Mutating a minibinder against EspG

The target was the ESX secretion-associated protein EspG.

Target sequence: MTAPLFRLTDEELQLFGAAGDVDTPYLDRLGTAQRSVAVDVAYRALCAHGVALEAGEGLLMPDELVHLLQVRANPERSYRIEVCAEGARSLRHVYDAGGTTVCEDISNDGLHDFDVLPAGRSVQLVLAALTPELQSEPDGVSVRGRVVVSPWSTSEPAPWGRALATADVTVRAPGQAATTVCVVWGDSGTYVVSPAADLTAPDARGLCRMIAAHLGIEQAS

Starting binder: PSKKDPNRQVRYRRTPDGRILEMTRYKGAGYVLLRLIDEDDIDEDDADVPIVEYGEFPQYFND

The two are predicted to dock like this:
Amino acid sequence: MTAPLFRLTDEELQLFGAAGDVDTPYLDRLGTAQRSVAVDVAYRALCAHGVALEAGEGLLMPDELVHLLQVRANPERSYRIEVCAEGARSLRHVYDAGGTTVCEDISNDGLHDFDVLPAGRSVQLVLAALTPELQSEPDGVSVRGRVVVSPWSTSEPAPWGRALATADVTVRAPGQAATTVCVVWGDSGTYVVSPAADLTAPDARGLCRMIAAHLGIEQAS
Amino acid sequence: PSKKDPNRQVRYRRTPDGRILEMTRYKGAGYVLLRLIDEDDIDEDDADVPIVEYGEFPQYFND
Repeated sequence: MTAPLFRLTDEELQLFGAAGDVDTPYLDRLGTAQRSVAVDVAYRALCAHGVALEAGEGLLMPDELVHLLQVRANPERSYRIEVCAEGARSLRHVYDAGGTTVCEDISNDGLHDFDVLPAGRSVQLVLAALTPELQSEPDGVSVRGRVVVSPWSTSEPAPWGRALATADVTVRAPGQAATTVCVVWGDSGTYVVSPAADLTAPDARGLCRMIAAHLGIEQAS
Repeated sequence: PSKKDPNRQVRYRRTPDGRILEMTRYKGAGYVLLRLIDEDDIDEDDADVPIVEYGEFPQYFND
């Protein structure tokens, strides 16, 4: 279970369409003409790395991949987790629809690793994307929600000291405004920054529960 | 359902370069046949199947 169920490139995914909050970090670095050439190559590339098999006039790909792509395109709820640490960036999307949870890990080189899990796994997947950064647990700290202009924010050191890592967690659902919460792991503590309220976390498990509750993410009890 | 074979389903979507990705499924087969074609290559019997334009939400199969 250490390998993803499917691995696809930015350009292979473009064959199947783009909608909503789609990340294509490799294609985003290309001009429009190069993107069109990438589509020509991507169709054959599906066969080359085992996603699809040649069969007469076309390519055969498993129904499971098509179902995964349907969930990805039309989720009941989705999460985007972007973690930045020491010049490195990681990106995870999690999608819920019906009885299925889809996890998509995206490399800076435009490789998308997909897994499919039973319903109810989205909270665990969102929080797992944050877990390596939560191992240095802070004392409980109250943090005011992010304010566009604050008398102390531009002239004073940030309460977390030096930011060692940050994460943006964005939640989307049809018909609802997107909600984003920022987590900052600093050398003086870990902070959750949101527009709503001061947040304090006693430990890593408490921080995960606060993030889940703040974002409206349901947890298994 | 398909006009000719009730187990056959086909869907079309426009790729970024303006061609058509044809996705054909036969119920119970466990896979989907993909062809990258020009619009003129669409089978006359499938001409009433809508083409999902690039940027619209995909509707692959809904059975």

All structures here were computed rather than measured, so every effect on binding is a prediction too.

The first variant combined R19H and Y31M. The binder's Arg19 had formed a salt bridge with target Asp40, and its Tyr31 had rested against target Leu60. This variant was predicted to keep about the same affinity, so the starting design remained the running best. His19 made no lasting contact, while Met31 reached target Leu60, Met61 and Pro62, so a loss and a gain may have cancelled.

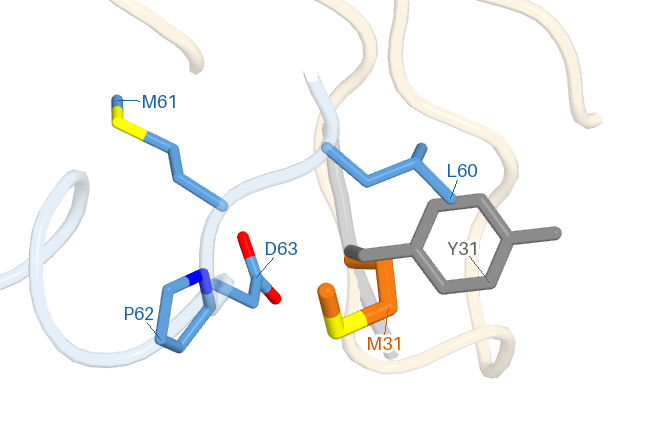
Y31M beside target Leu60, Met61 and Pro62, with the old side chain gray, the new one orange and target residues blue. Only one of the repeated predictions is pictured each time, with dashes for its possible hydrogen bonds; the discussion ignores those that don't recur across predictions.

Next came V32F and L34Q, in the binder's third strand. Val32 and Leu34 had made backbone hydrogen bonds to target Met61 and Leu59, respectively. Val32 had also touched target Val66, and Leu34 target Phe16 and Met61. The modelled interface became much weaker, and the binder could not be placed reliably. Crowding at 32 or a polar amide in a greasy site at 34 could be responsible.

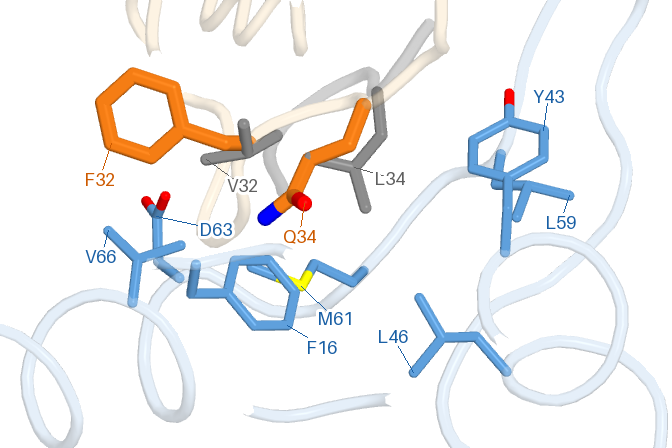
V32F and L34Q overlaid on the earlier pose, near target Phe16, Met61 and Val66.

L34R changed only the leucine that lay against target Phe16 and Met61. This binder was expected to bind far less tightly. No dependable pose emerged, suggesting that this hydrophobic patch tolerates a long, charged side chain poorly.

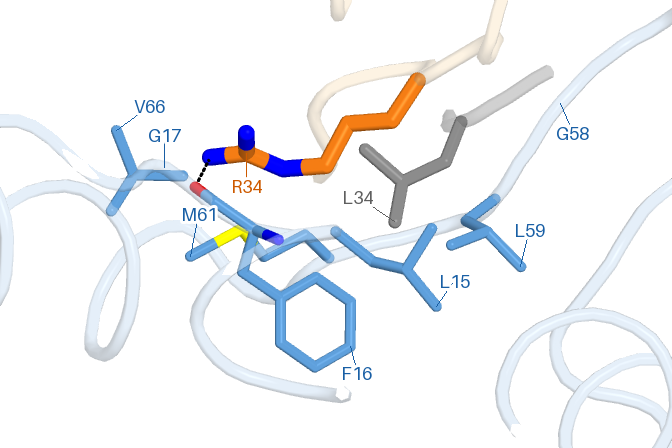
L34R with target Phe16, Leu59 and Met61.

R25V and F61L replaced an arginine that had grazed target Asp63 and a phenylalanine that had leaned on target Val66. The variant lost predicted affinity. Its position on the target was uncertain, leaving no contacts to explain the loss.

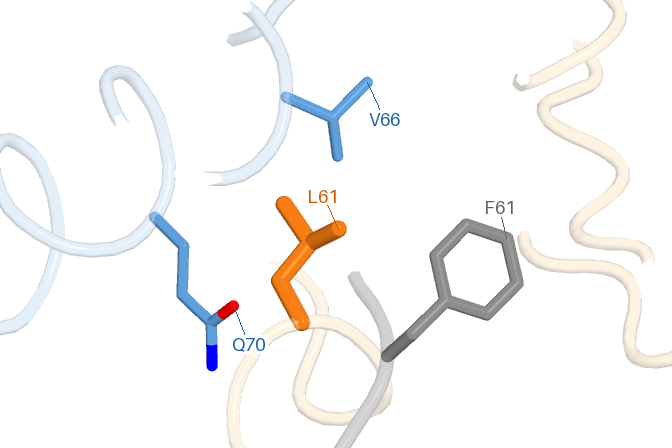
F61L with target Val66 and Gln70.

Y31N and L34W altered the binder's contacts with target Leu60 and with target Phe16 and Met61, respectively. Under this pair, the computed interface weakened. There was no clear binding pose; tryptophan may have been too bulky, or asparagine too small and polar to cover the target's leucine.

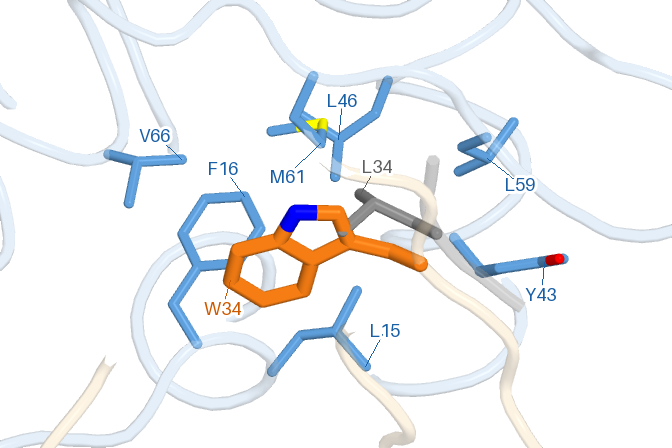
L34W among target Phe16, Tyr43, Leu59 and Met61.

V32I and L33P changed the valine beside target Val66 and the leucine lying over target Gly58 and Leu60. The binder was predicted to hold the target much less tightly, and it found no convincing placement. Proline lacks a backbone NH and fits strands poorly, making it the likelier cause, though it was not tested alone.

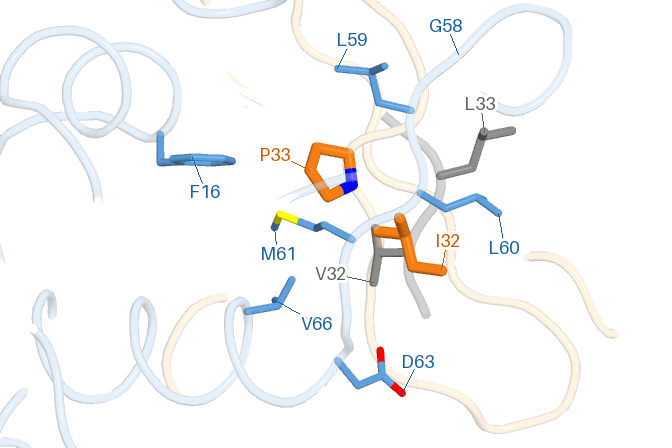
V32I and L33P overlaid on the earlier pose, near target Gly58, Leu60 and Val66.

G30K gave a side chain to a binder loop glycine whose backbone had hydrogen-bonded to that of target Asp63. The variant gained predicted affinity and became the running best. Lys30 kept the bond, while binder Tyr31 gained contact with target Met61 and Pro62, and binder Leu36 with target Val39. Replacing a flexible glycine may have steadied the entry to the third strand.

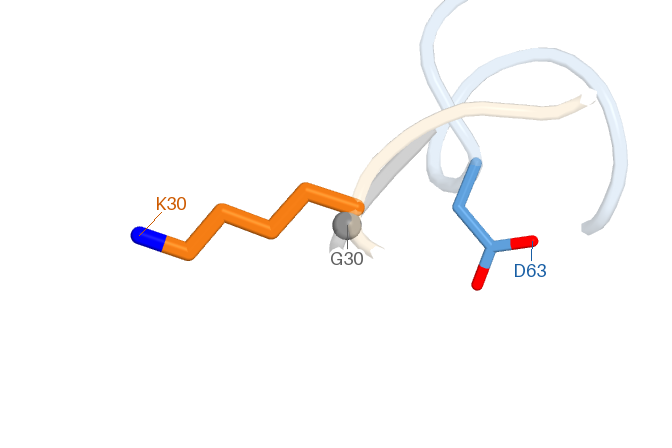
G30K beside target Asp63.

With Lys30 in place, R35E reversed the charge of an arginine that had formed a salt bridge with target Glu57. The modelled interface became far weaker. No trustworthy pose remained, plausibly because attraction had turned into repulsion.

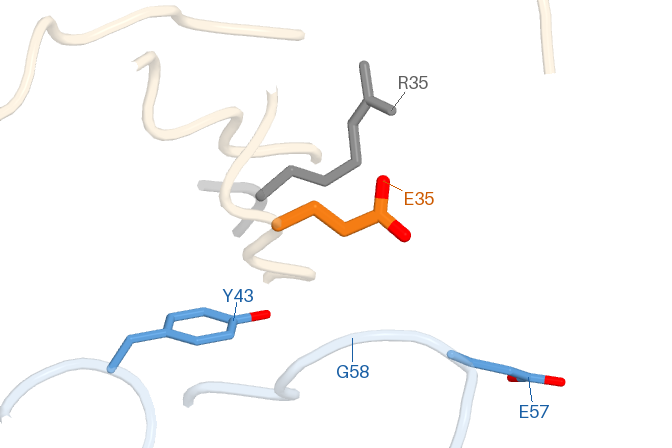
R35E with target Tyr43, Glu57 and Gly58.

E56V and Y60T followed. Binder Glu56 had only brushed target Ala19, whereas Tyr60 had touched target Phe16, Val66, Leu69 and Gln70, hydrogen-bonding with the first and last. This binder was expected to bind less tightly. Val56 had no stable partner, Thr60 touched only Gln70, and binder Arg35 lost its salt bridge. The cost may have come from local packing or that more distant change.

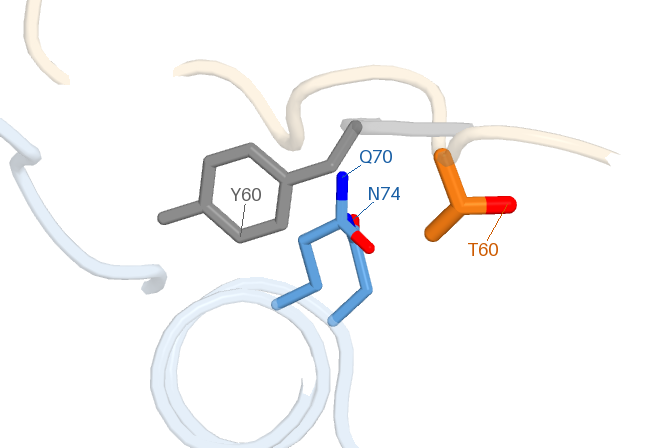
Y60T near target Gln70 and Asn74, with the old binder overlaid on the new pose.

V32Y and E56I replaced the valine against target Val66 and the glutamate near target Ala19. Predicted affinity fell. Tyr32 kept the valine's contacts and added target Asp63, Ile56 made no consistent contact, and binder Pro58 and Tyr60 lost hydrogen bonds to target Asn74 and Gln70. The larger ring may have nudged the binder out of position.

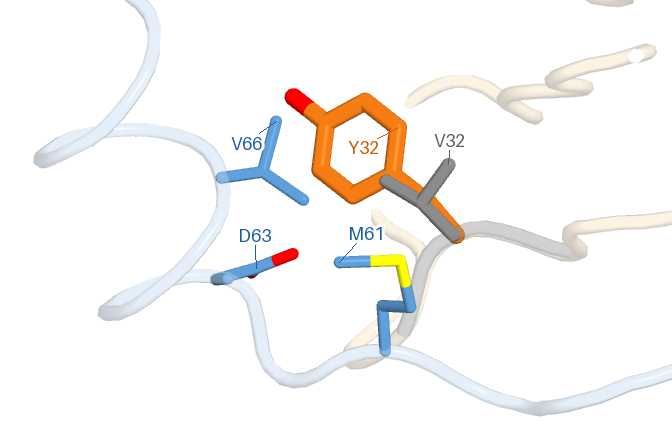
V32Y with target Met61, Asp63 and Val66.

R13N and F57K came next. Binder Arg13 had lain against target Phe16 and hydrogen-bonded to its backbone, and Phe57 had touched target Ala19. The computed interface became much stronger, and both mutations joined the running best. Asn13 hardly reached Phe16, while Lys57 hydrogen-bonded to target Asn74. Binder Thr15 and Tyr54 gained contacts with target Leu15 and Gly17, and binder Gly55 made a backbone hydrogen bond with target Ala18. Either mutation might have let this region settle closer.

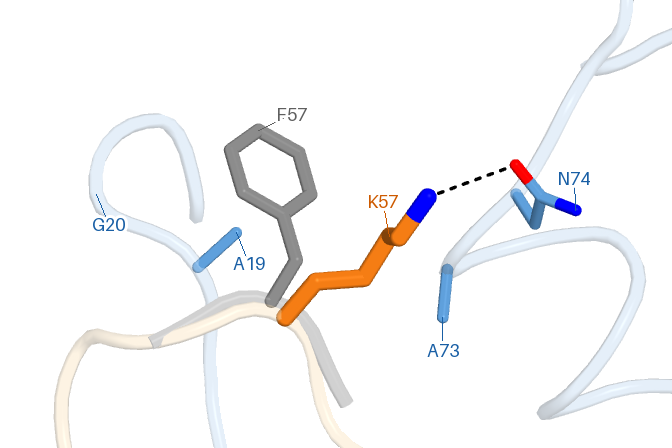
F57K with target Ala19, Ala73 and Asn74.

Y31M and R35L changed the tyrosine covering target Leu60, Met61 and Pro62 and the arginine paired with target Glu57. This binder was predicted to bind less tightly. Met31 covered the same residues, and Leu35 still touched Glu57 but could not form a salt bridge, which was probably the main cost.

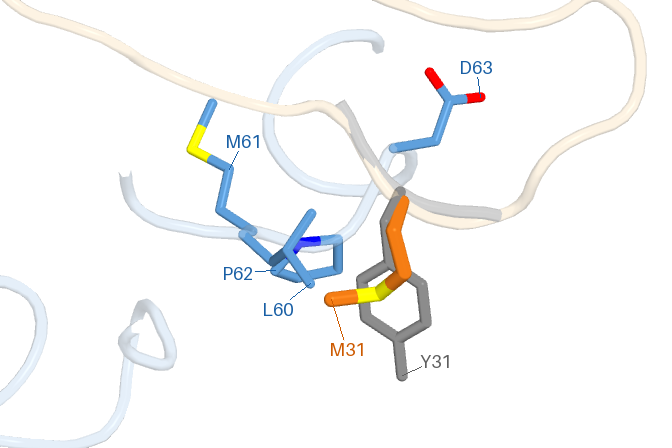
Y31M against target Leu60, Met61 and Pro62.

R25K and R35E replaced arginines that by now formed salt bridges with target Asp63 and Glu57, respectively. The variant lost a great deal of predicted affinity. Lys25 preserved its bridge, but Glu35 put a negative charge near Glu57. Given the result for R35E alone, repulsion was the likely cause.

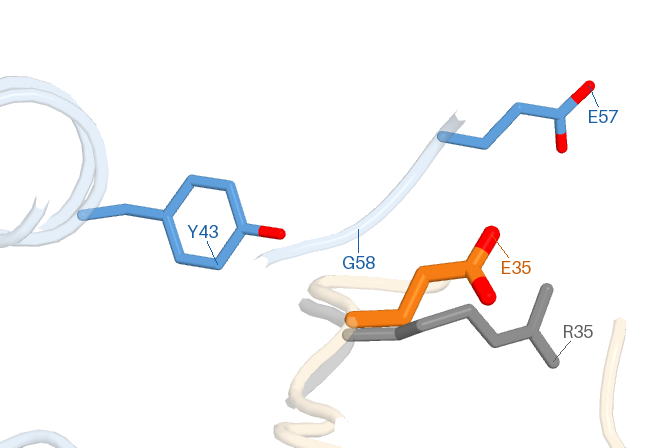
R35E near target Tyr43, Glu57 and Gly58.

V32G removed the binder side chain that met target Val66. The modelled interface weakened sharply. Gly32 kept its backbone bond to target Met61, but both it and binder Met23 lost Val66, and binder Arg35 lost its salt bridge. Valine probably supplied both hydrophobic contact and strand rigidity.

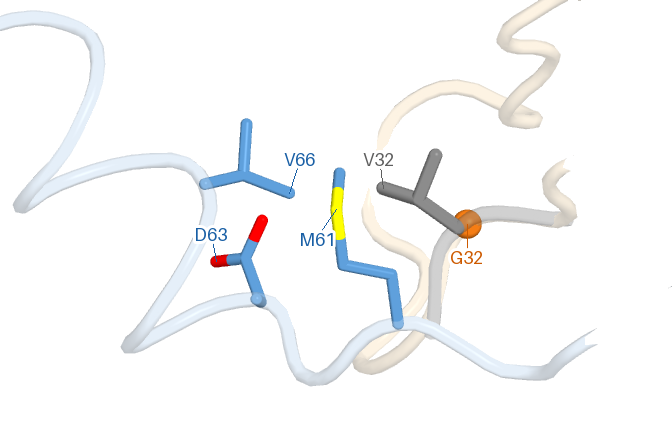
V32G with target Met61, Asp63 and Val66.

L34I and Y60R changed the leucine against target Phe16 and Met61 and the tyrosine against target Phe16, Val66, Leu69 and Gln70. This binder was expected to bind more tightly and became the running best. Ile34 kept the leucine's contacts and added packing against target Tyr43 and Leu59. Arg60 only skimmed target Gln70 and Asn74, though binder Phe61 gained a hydrogen bond to Gln70. Isoleucine is hydrophobic and favors strands, which may have helped, but neither mutation was tested alone.

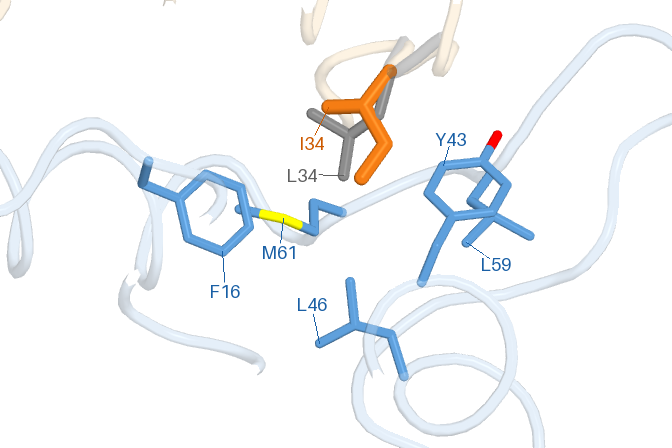
L34I among target Phe16, Tyr43, Leu59 and Met61.

R19M and Y31R replaced the arginine paired with target Asp40 and the tyrosine spanning target Leu53, Leu60, Met61 and Pro62. The variant lost predicted affinity. Met19 found no steady partner, and Arg31 retained only Leu60 and Met61. Both the missing salt bridge and the reduced packing may have contributed.

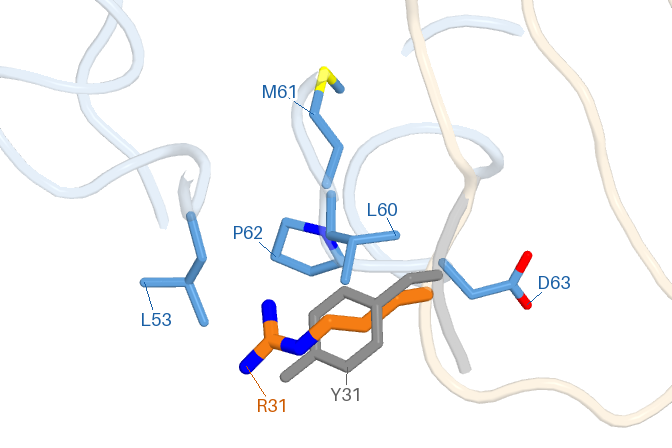
Y31R with target Leu53, Leu60, Met61 and Pro62.

The best design overall carried R13N, G30K, L34I, F57K and Y60R, and its predicted binding was far stronger than that of the start.

Final binder: PSKKDPNRQVRYNRTPDGRILEMTRYKGAKYVLIRLIDEDDIDEDDADVPIVEYGEKPQRFND

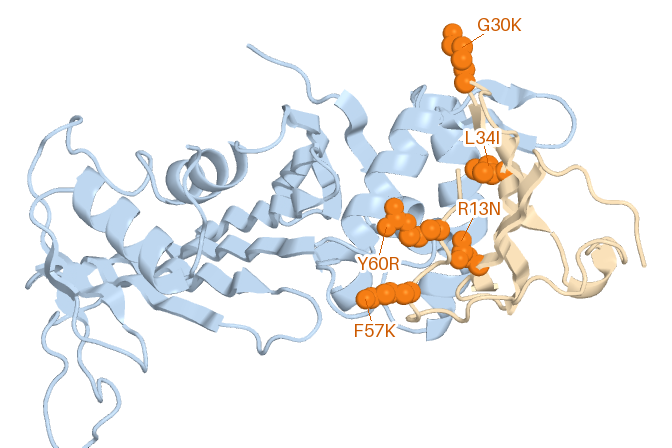
The final complex, with the target pale blue, the binder pale orange and side chains that differ from the start as orange spheres.

Against EspG, the predictions favored a binder strand that paired its backbone with target Leu59 and Met61 and presented medium-sized hydrophobic side chains: Val32 toward target Val66, and Ile34 toward target Phe16, Tyr43, Leu59 and Met61. Binder position 31 suited tyrosine or methionine over target Leu60. Around this core, positive side chains at binder positions 19, 25 and 35 faced target Asp40, Asp63 and Glu57, with the clearest evidence for Arg35. The binder's Lys30 was favored over glycine, while Asn13 with Lys57, and Ile34 with Arg60, were supported only as pairs.

The predictions argued most directly against arginine at binder position 34, glycine at 32 and a negative charge at 35. Paired mutations also suggested avoiding proline at 33, glutamine at 34 and large aromatic rings at 32 or 34.